Self-Test: Reading a Nanobody Interface on an ABC Transporter Domain

A phenylalanine in a surface loop gives this binding site its character: a flat, greasy ring on a surface otherwise crowded with charged side chains. It belongs to an ABC transporter domain-containing protein from bacteria, and the binder is a nanobody. Domains of this family use ATP to power transport across membranes. The structures and effects described here are computed, not measured: plausible predictions from a structural model that remain unverified.

Target sequence: MNSEAAPWQHDHGRRDDGAVLSGRGLVKRYGTQHALAGIDIDIQAGDAVAIVGPSGSGKTSLLHVLAGILRADSGQIFLAGQRVDQLNERKRSELRRTEFGFVFQSGMLVAELSAEENVALPSLLGGKGRKESIEAGREWLAKLGLAGKEKRRPGELSGGEAQRVAIARALTHRPKVIFADEPTGALDTRTGRATMDALLAAAADSGAAVIVVTHDRELAEAMPRTVSIRDGLIATRLAA
Starting nanobody, the initial parent sequence: EVQLVESGGGLVQAGGSLRLSCVASGITISNRILAWYRQPPGNERDWVATIVKGEIDYADSVKGRFTVSRDNAKNTLYLQMNSLEPEDTATYYCWDLIYDIWGQGTLVTVSS

Numbers count along each chain as shown, not by an antibody scheme. The phenylalanine is target F104. Near it lie greasy target residues (I69, L70, M108, V110), basic ones (K28, R96, R97, R169) and acidic ones (E89, E112, D181). In the starting model, binder I33 in CDR1 and I98 in CDR3 lie against F104. Binder D57 in CDR2 forms a salt bridge with target K28, K53 with D181, and D100 in CDR3 with R97. For each mutant below, try to answer before reading on.

A mutant carries Y to L at position 99 and I to V at position 101, both in CDR3. Y99 nestles against target V110, L121 and R169 and hydrogen-bonds to R169; I101 has no steady target contact. Does this mutant retain less affinity for the target than the parent sequence?
Prediction: No, it retains about the same, and the parent sequence stays as it was. L99 keeps only V110, and V101 still touches nothing steadily. Leucine cannot replace tyrosine's hydrogen bond, but binder E55 gains one to H64 and D100 now rests on L125, which may offset the loss.

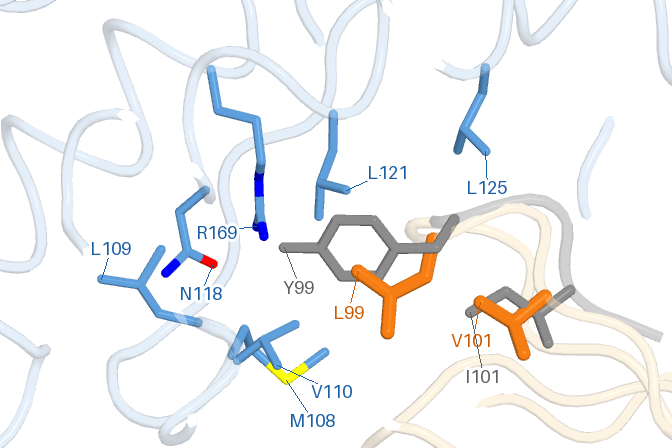
Y to L at position 99 and I to V at position 101, with the old side chains in gray, the new ones in orange and target residues including V110, L121 and R169 in blue. Each close-up shows one of several predicted models, with close polar atoms joined by dashes; some don't hold up in repeat predictions, and the text doesn't count them.

The next mutant has E to L at position 55 and D to H at position 57, both in CDR2. E55 lies against target Y30, S61 and L70 and hydrogen-bonds to S61. D57 pairs with K28 and hydrogen-bonds to the backbone of R71. Would this mutant hurt the binder's grip on the target?
Prediction: Yes, it would weaken binding severely, so the parent sequence is kept. The model finds no trustworthy placement for either new side chain. A likely factor is the lost negative charge opposite K28, which histidine cannot supply, but the pair was not separated.

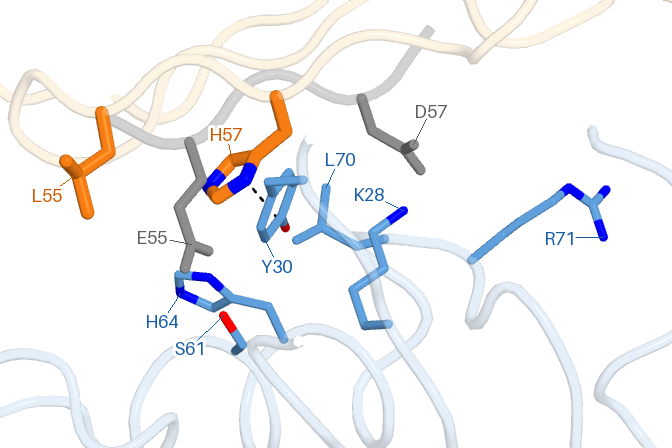
E to L at position 55 and D to H at position 57, shown near target K28, Y30, S61, H64, L70 and R71.

Three mutations come together here: G to A at position 26 in CDR1, I to R at position 56 in CDR2, and Y to H at position 99 in CDR3. G26 grazes target V110 and E112, I56 grazes Y30, and Y99 has the contacts with V110, L121 and R169 already described. How would you describe the impact of this set on binding?
Prediction: Negligible, most likely; the parent sequence is unchanged. A26 still skims E112 and R56 still skims Y30. H99 stays against V110 and hydrogen-bonds to the backbone of M108. Histidine is also a polar ring, so this new bond may make up for the lost one.

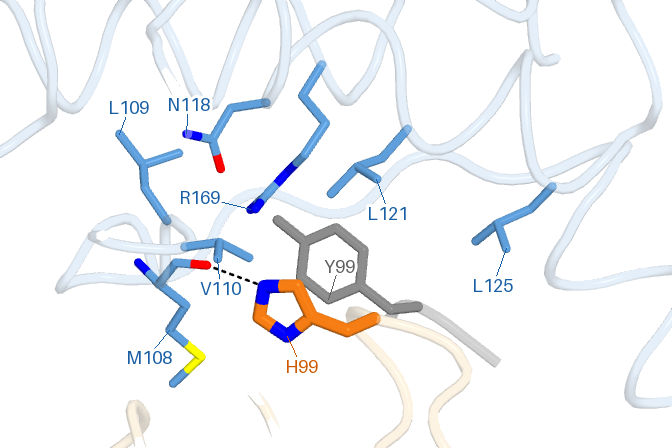
Y to H at position 99, shown with target residues including M108, V110, L121 and R169.

Now consider D to S at position 57 in CDR2 with D to S at position 100 in CDR3. D57 holds target K28 and the backbone of R71, while D100 holds R97. Can this pair be regarded as beneficial for engagement of the target?
Prediction: No, it is strongly detrimental, and the parent sequence remains. Neither serine can be placed with confidence. Serine carries no charge, so both salt bridges become impossible, which probably matters; how the damage divides between the two positions is unknown.

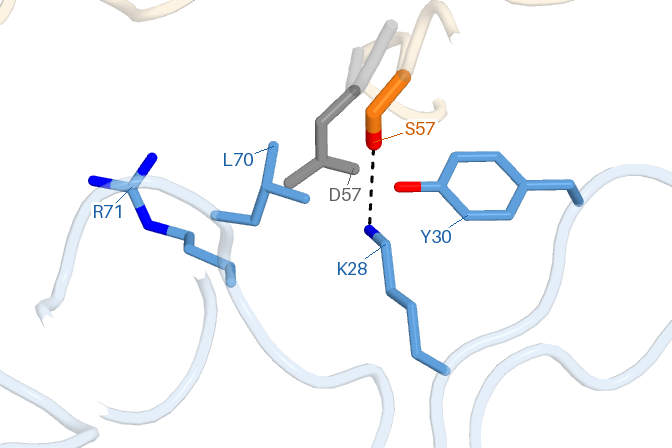
D to S at position 57, shown near target K28, Y30, L70 and R71.

Another mutant combines G to L at position 26 and R to M at position 32, both in CDR1, with D to R at position 100 in CDR3. G26 skims target V110 and E112, R32 skims M108, and D100 is paired with R97. Does this mutant outperform the parent sequence at binding?
Prediction: No, it underperforms, and the parent sequence stands. L26 and M32 keep the same light touches. R100 now lies against R97, and binder L97 loses its contact with R96. Two positive charges side by side should repel, a plausible cause, though the other mutations may contribute.

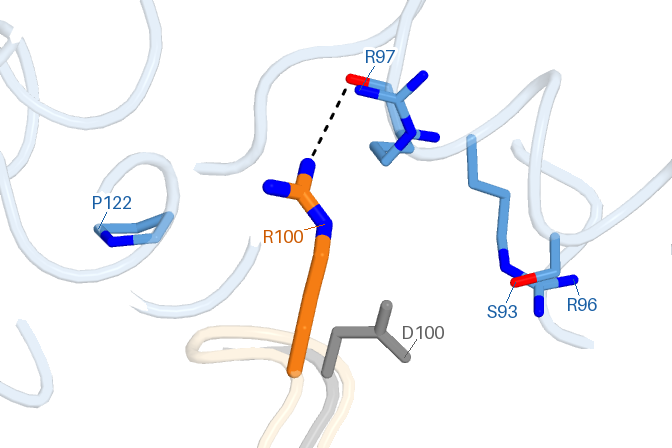
D to R at position 100, shown near target S93, R96, R97 and P122.

This mutant has I to T at position 56 in CDR2 and I to L at position 98 in CDR3. I56 just reaches target Y30, and I98 sits on F104. Does it retain less affinity for the target than the parent sequence?
Prediction: No, it holds more, and it becomes the new parent sequence with both mutations. T56 still only grazes Y30. L98 settles on M108 and R169, and binder L97 gains F102. Leucine is as greasy as isoleucine but differently branched, which may suit this pocket better; the contacts point to position 98 without proving it.

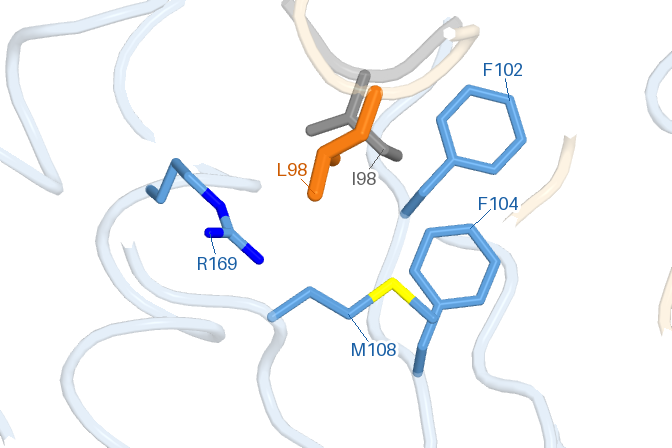
I to L at position 98, shown near target F102, F104, M108 and R169.

Next come E to V at position 55 and T to R at position 56 in CDR2, with L to Q at position 97 in CDR3. E55 touches target Y30, S61 and L70 and hydrogen-bonds to S61; T56 brushes Y30; L97 covers I69, R96 and F102. Would this mutant hurt the binder's grip on the target?
Prediction: No, it would improve it, and all three mutations pass into the parent sequence. V55 keeps Y30 and L70, R56 still brushes Y30, and Q97 keeps I69 and F102. Binder D100 adds a hydrogen bond to S93, while V2 leaves V110. Greasy valine may suit Y30 and L70 better than charged glutamate, but no single mutation can take the credit.

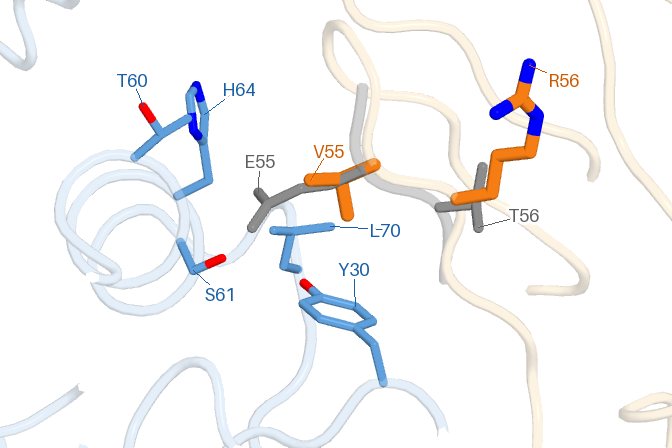
E to V at position 55 and T to R at position 56, shown near target Y30, T60, S61, H64 and L70.

A single mutation follows: V to I at position 55 in CDR2, where V55 rests on target Y30 and L70. How would you describe its impact on binding?
Prediction: Positive, most likely, and I55 joins the parent sequence. I55 keeps both contacts and adds T60, while binder D57 now also lies against Y30. Isoleucine is slightly larger than valine and just as greasy, so it probably covers this patch more fully. Here the gain belongs to one mutation.

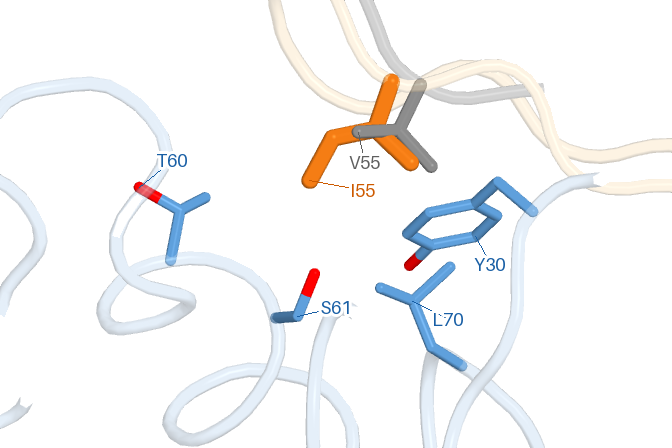
V to I at position 55, shown near target Y30, T60, S61 and L70.

Consider I to T at position 33 in CDR1, where I33 presses on target I69 and F104. Can this mutation be regarded as beneficial for engagement of the target?
Prediction: No, it is detrimental, and I33 is kept. T33 only skims H64 and I69, and F104 loses this partner. Threonine is smaller and more polar than isoleucine, a poorer match for a greasy surface.

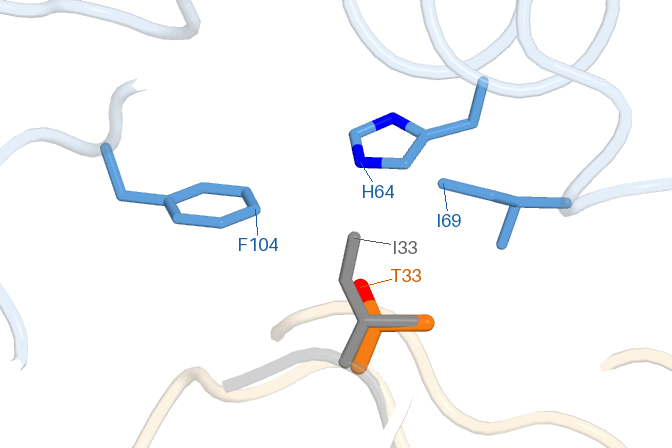
I to T at position 33, shown near target H64, I69 and F104.

Two CDR1 neighbors change together: N to G at position 31 and R to F at position 32. N31 lightly touches target M108, and R32 now rests firmly on it. Does this mutant outperform the parent sequence at binding?
Prediction: No, it underperforms by a wide margin, so the parent sequence is retained. F32 still covers M108, and G31 skims F104 and M108. Elsewhere, binder Y99 loses P122 and I101 loses L125. These modest losses do not fully explain so large a drop.

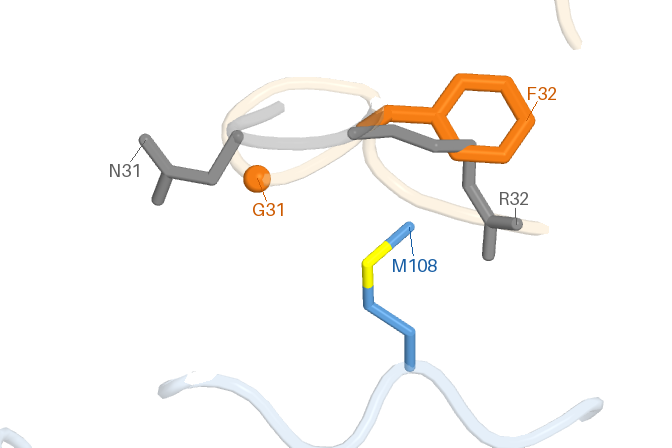
N to G at position 31 and R to F at position 32, shown near target M108.

Here R to P at position 32 in CDR1 joins T to S at position 50 and R to H at position 56 in CDR2. R32 rests on target M108, T50 on L70, and R56 grazes Y30. Does this mutant retain less affinity for the target than the parent sequence?
Prediction: Yes, it retains far less, and the parent sequence does not change. P32 touches F104 and M108, and binder N31 gains M108, but S50 and H56 reach nothing steadily. Binder W47 loses R71, I55 loses L70 and Y99 loses P122. Serine lacks threonine's methyl group, which may explain the lost touch at position 50, but not the whole effect.

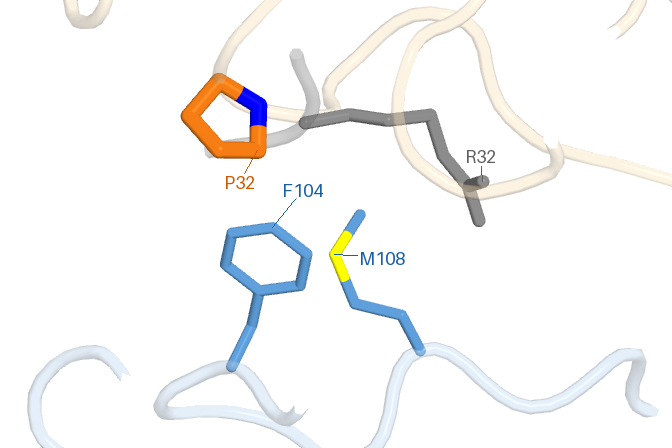
R to P at position 32, shown near target F104 and M108.

This mutant has R to I at position 32 in CDR1, V to Y at position 52 in CDR2 and D to E at position 100 in CDR3. R32 covers target M108; V52 sits against H64 and L70; D100 hydrogen-bonds to S93 and pairs with R97. Would this mutant hurt the binder's grip on the target?
Prediction: Yes, it would weaken binding greatly, and none of the three is adopted. I32 keeps M108. Y52 reaches T60, H64, F104 and D181, with a hydrogen bond to D181, and E100 keeps S93 but pairs with R96 instead of R97. Meanwhile W47 loses R71 and I55 loses L70. Tyrosine is much bulkier than valine and may displace its neighbors; new contacts alone do not ensure a better prediction.

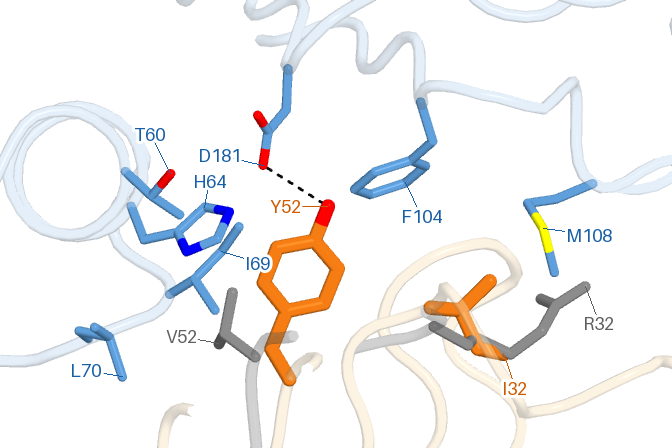
R to I at position 32 and V to Y at position 52, shown near target residues including T60, H64, F104, M108 and D181.

Next, G to S at position 26 and S to L at position 30 in CDR1 accompany I to S at position 55 in CDR2. G26 skims target V110 and E112, S30 skims M108, and I55 covers Y30, T60 and L70. How would you describe the impact of this set on binding?
Prediction: Negative, most likely, and the parent sequence persists. S26 behaves like G26, while L30 and S55 have no steady contact, and binder V52 loses H64. Small, polar serine is a poor substitute for isoleucine on a greasy patch, a likely but not isolated cause.

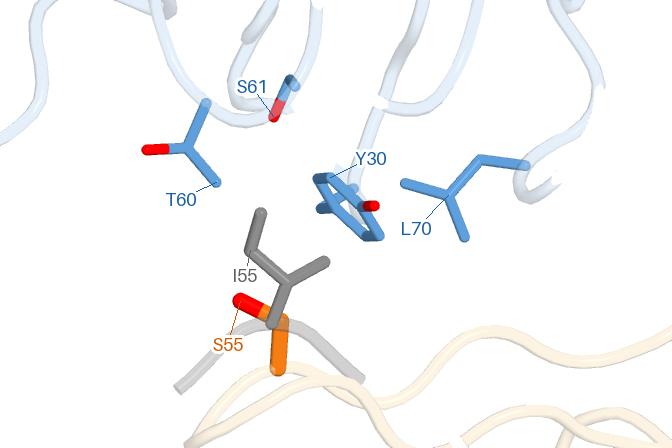
I to S at position 55, shown near target Y30, T60, S61 and L70.

Take Q to E at position 97 in CDR3, where Q97 lies over target I69 and F102. Can this mutation be regarded as beneficial for engagement of the target?
Prediction: No, it is detrimental, and Q97 stays. E97 keeps I69 but loses F102, and binder I101 loses L125. The two side chains are similar in size, so the added negative charge, awkward beside greasy residues, is the probable culprit.

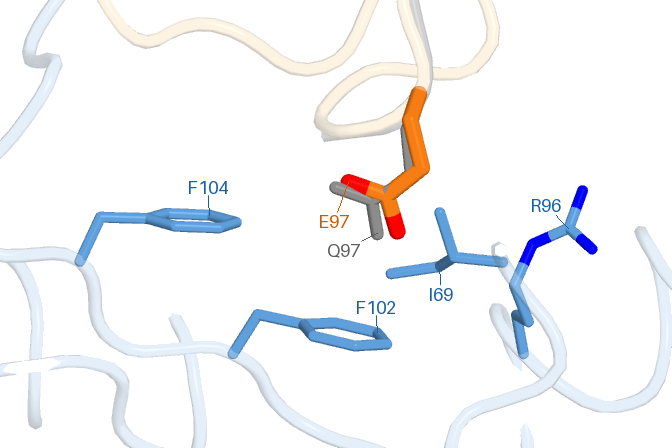
Q to E at position 97, shown near target I69, R96, F102 and F104.

Consider G to H at position 26 in CDR1, where G26 barely reaches target V110 and E112. Does this mutant outperform the parent sequence at binding?
Prediction: No, they perform alike, and G26 is retained. H26 lies against E112 and hydrogen-bonds to it, but binder Y99 gives up V110. The polar gain and the greasy loss may cancel out.

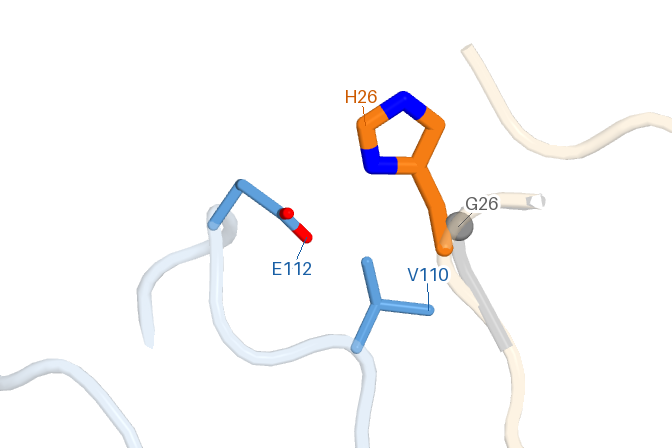
G to H at position 26, shown near target V110 and E112.

Finally in this set, R to S at position 32 in CDR1 is paired with D to S at position 57 in CDR2. R32 covers target M108; D57 pairs with K28 and lies against Y30 and L70. Does this mutant retain less affinity for the target than the parent sequence?
Prediction: Yes, it retains far less, and the parent sequence is left intact. The nanobody takes up a different pose, with S32 skimming L125 and S57 against E112. Uncharged serine cannot pair with K28, which may help release the original pose, though the two mutations were not tested apart.

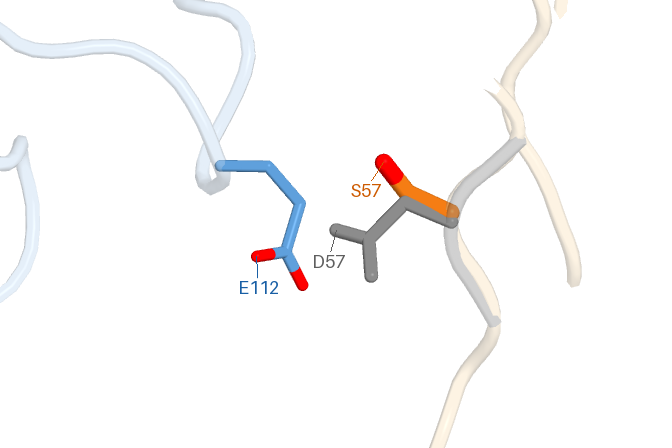
D to S at position 57, with the old binder laid onto the new pose, shown near target E112.

The best design overall is therefore the parent sequence reached with I to L at position 98, L to Q at position 97, I to R at position 56, and E to V and then I at position 55. Its predicted binding is far better than that of the starting nanobody.

Final nanobody: EVQLVESGGGLVQAGGSLRLSCVASGITISNRILAWYRQPPGNERDWVATIVKGIRDYADSVKGRFTVSRDNAKNTLYLQMNSLEPEDTATYYCWDQLYDIWGQGTLVTVSS

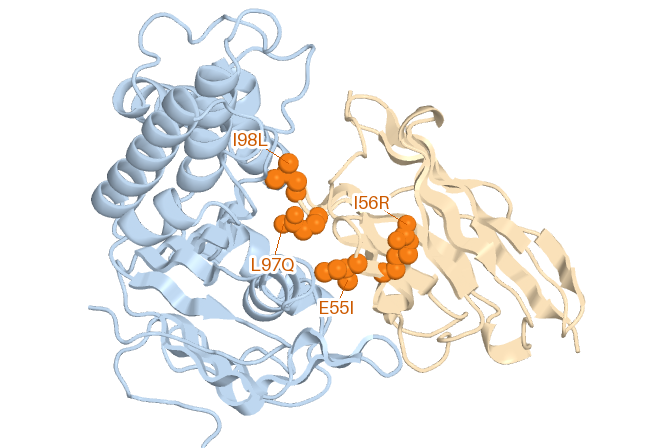
The whole final complex, with the target in pale blue, the binder in pale orange and the side chains that differ from the start as orange spheres.

What does this target want from a binder? The predictions favor a greasy, well-filled side chain at binder position 55, against target Y30, T60 and L70: isoleucine beats valine there in a direct comparison. They also favor isoleucine at position 33, facing I69 and F104, where threonine alone does harm. Leucine at 98 belongs to an improved pair, so its support is good but shared.

Charge matters by location. Aspartate at 57, opposite K28, and at 100, opposite R97, looks worth keeping: every set that replaced either one fared worse, though always alongside other mutations. At 97, neutral glutamine is favored over glutamate. Arginine at 32 also seems best kept, since every set replacing it lost ground, but the contacts do not show clearly why.

Other positions look more forgiving. Position 99 accepts leucine or histidine in sets with little predicted change, and 26, at the rim, tolerates histidine alone. The predictions advise against removing the acids that face basic target residues, putting small polar groups on greasy patches, or forcing bulk in at position 52, where tyrosine appeared in a much weaker set. Binder K53, paired with D181, and Y37, bonded to E89, were never varied, so their importance remains an inference from the model.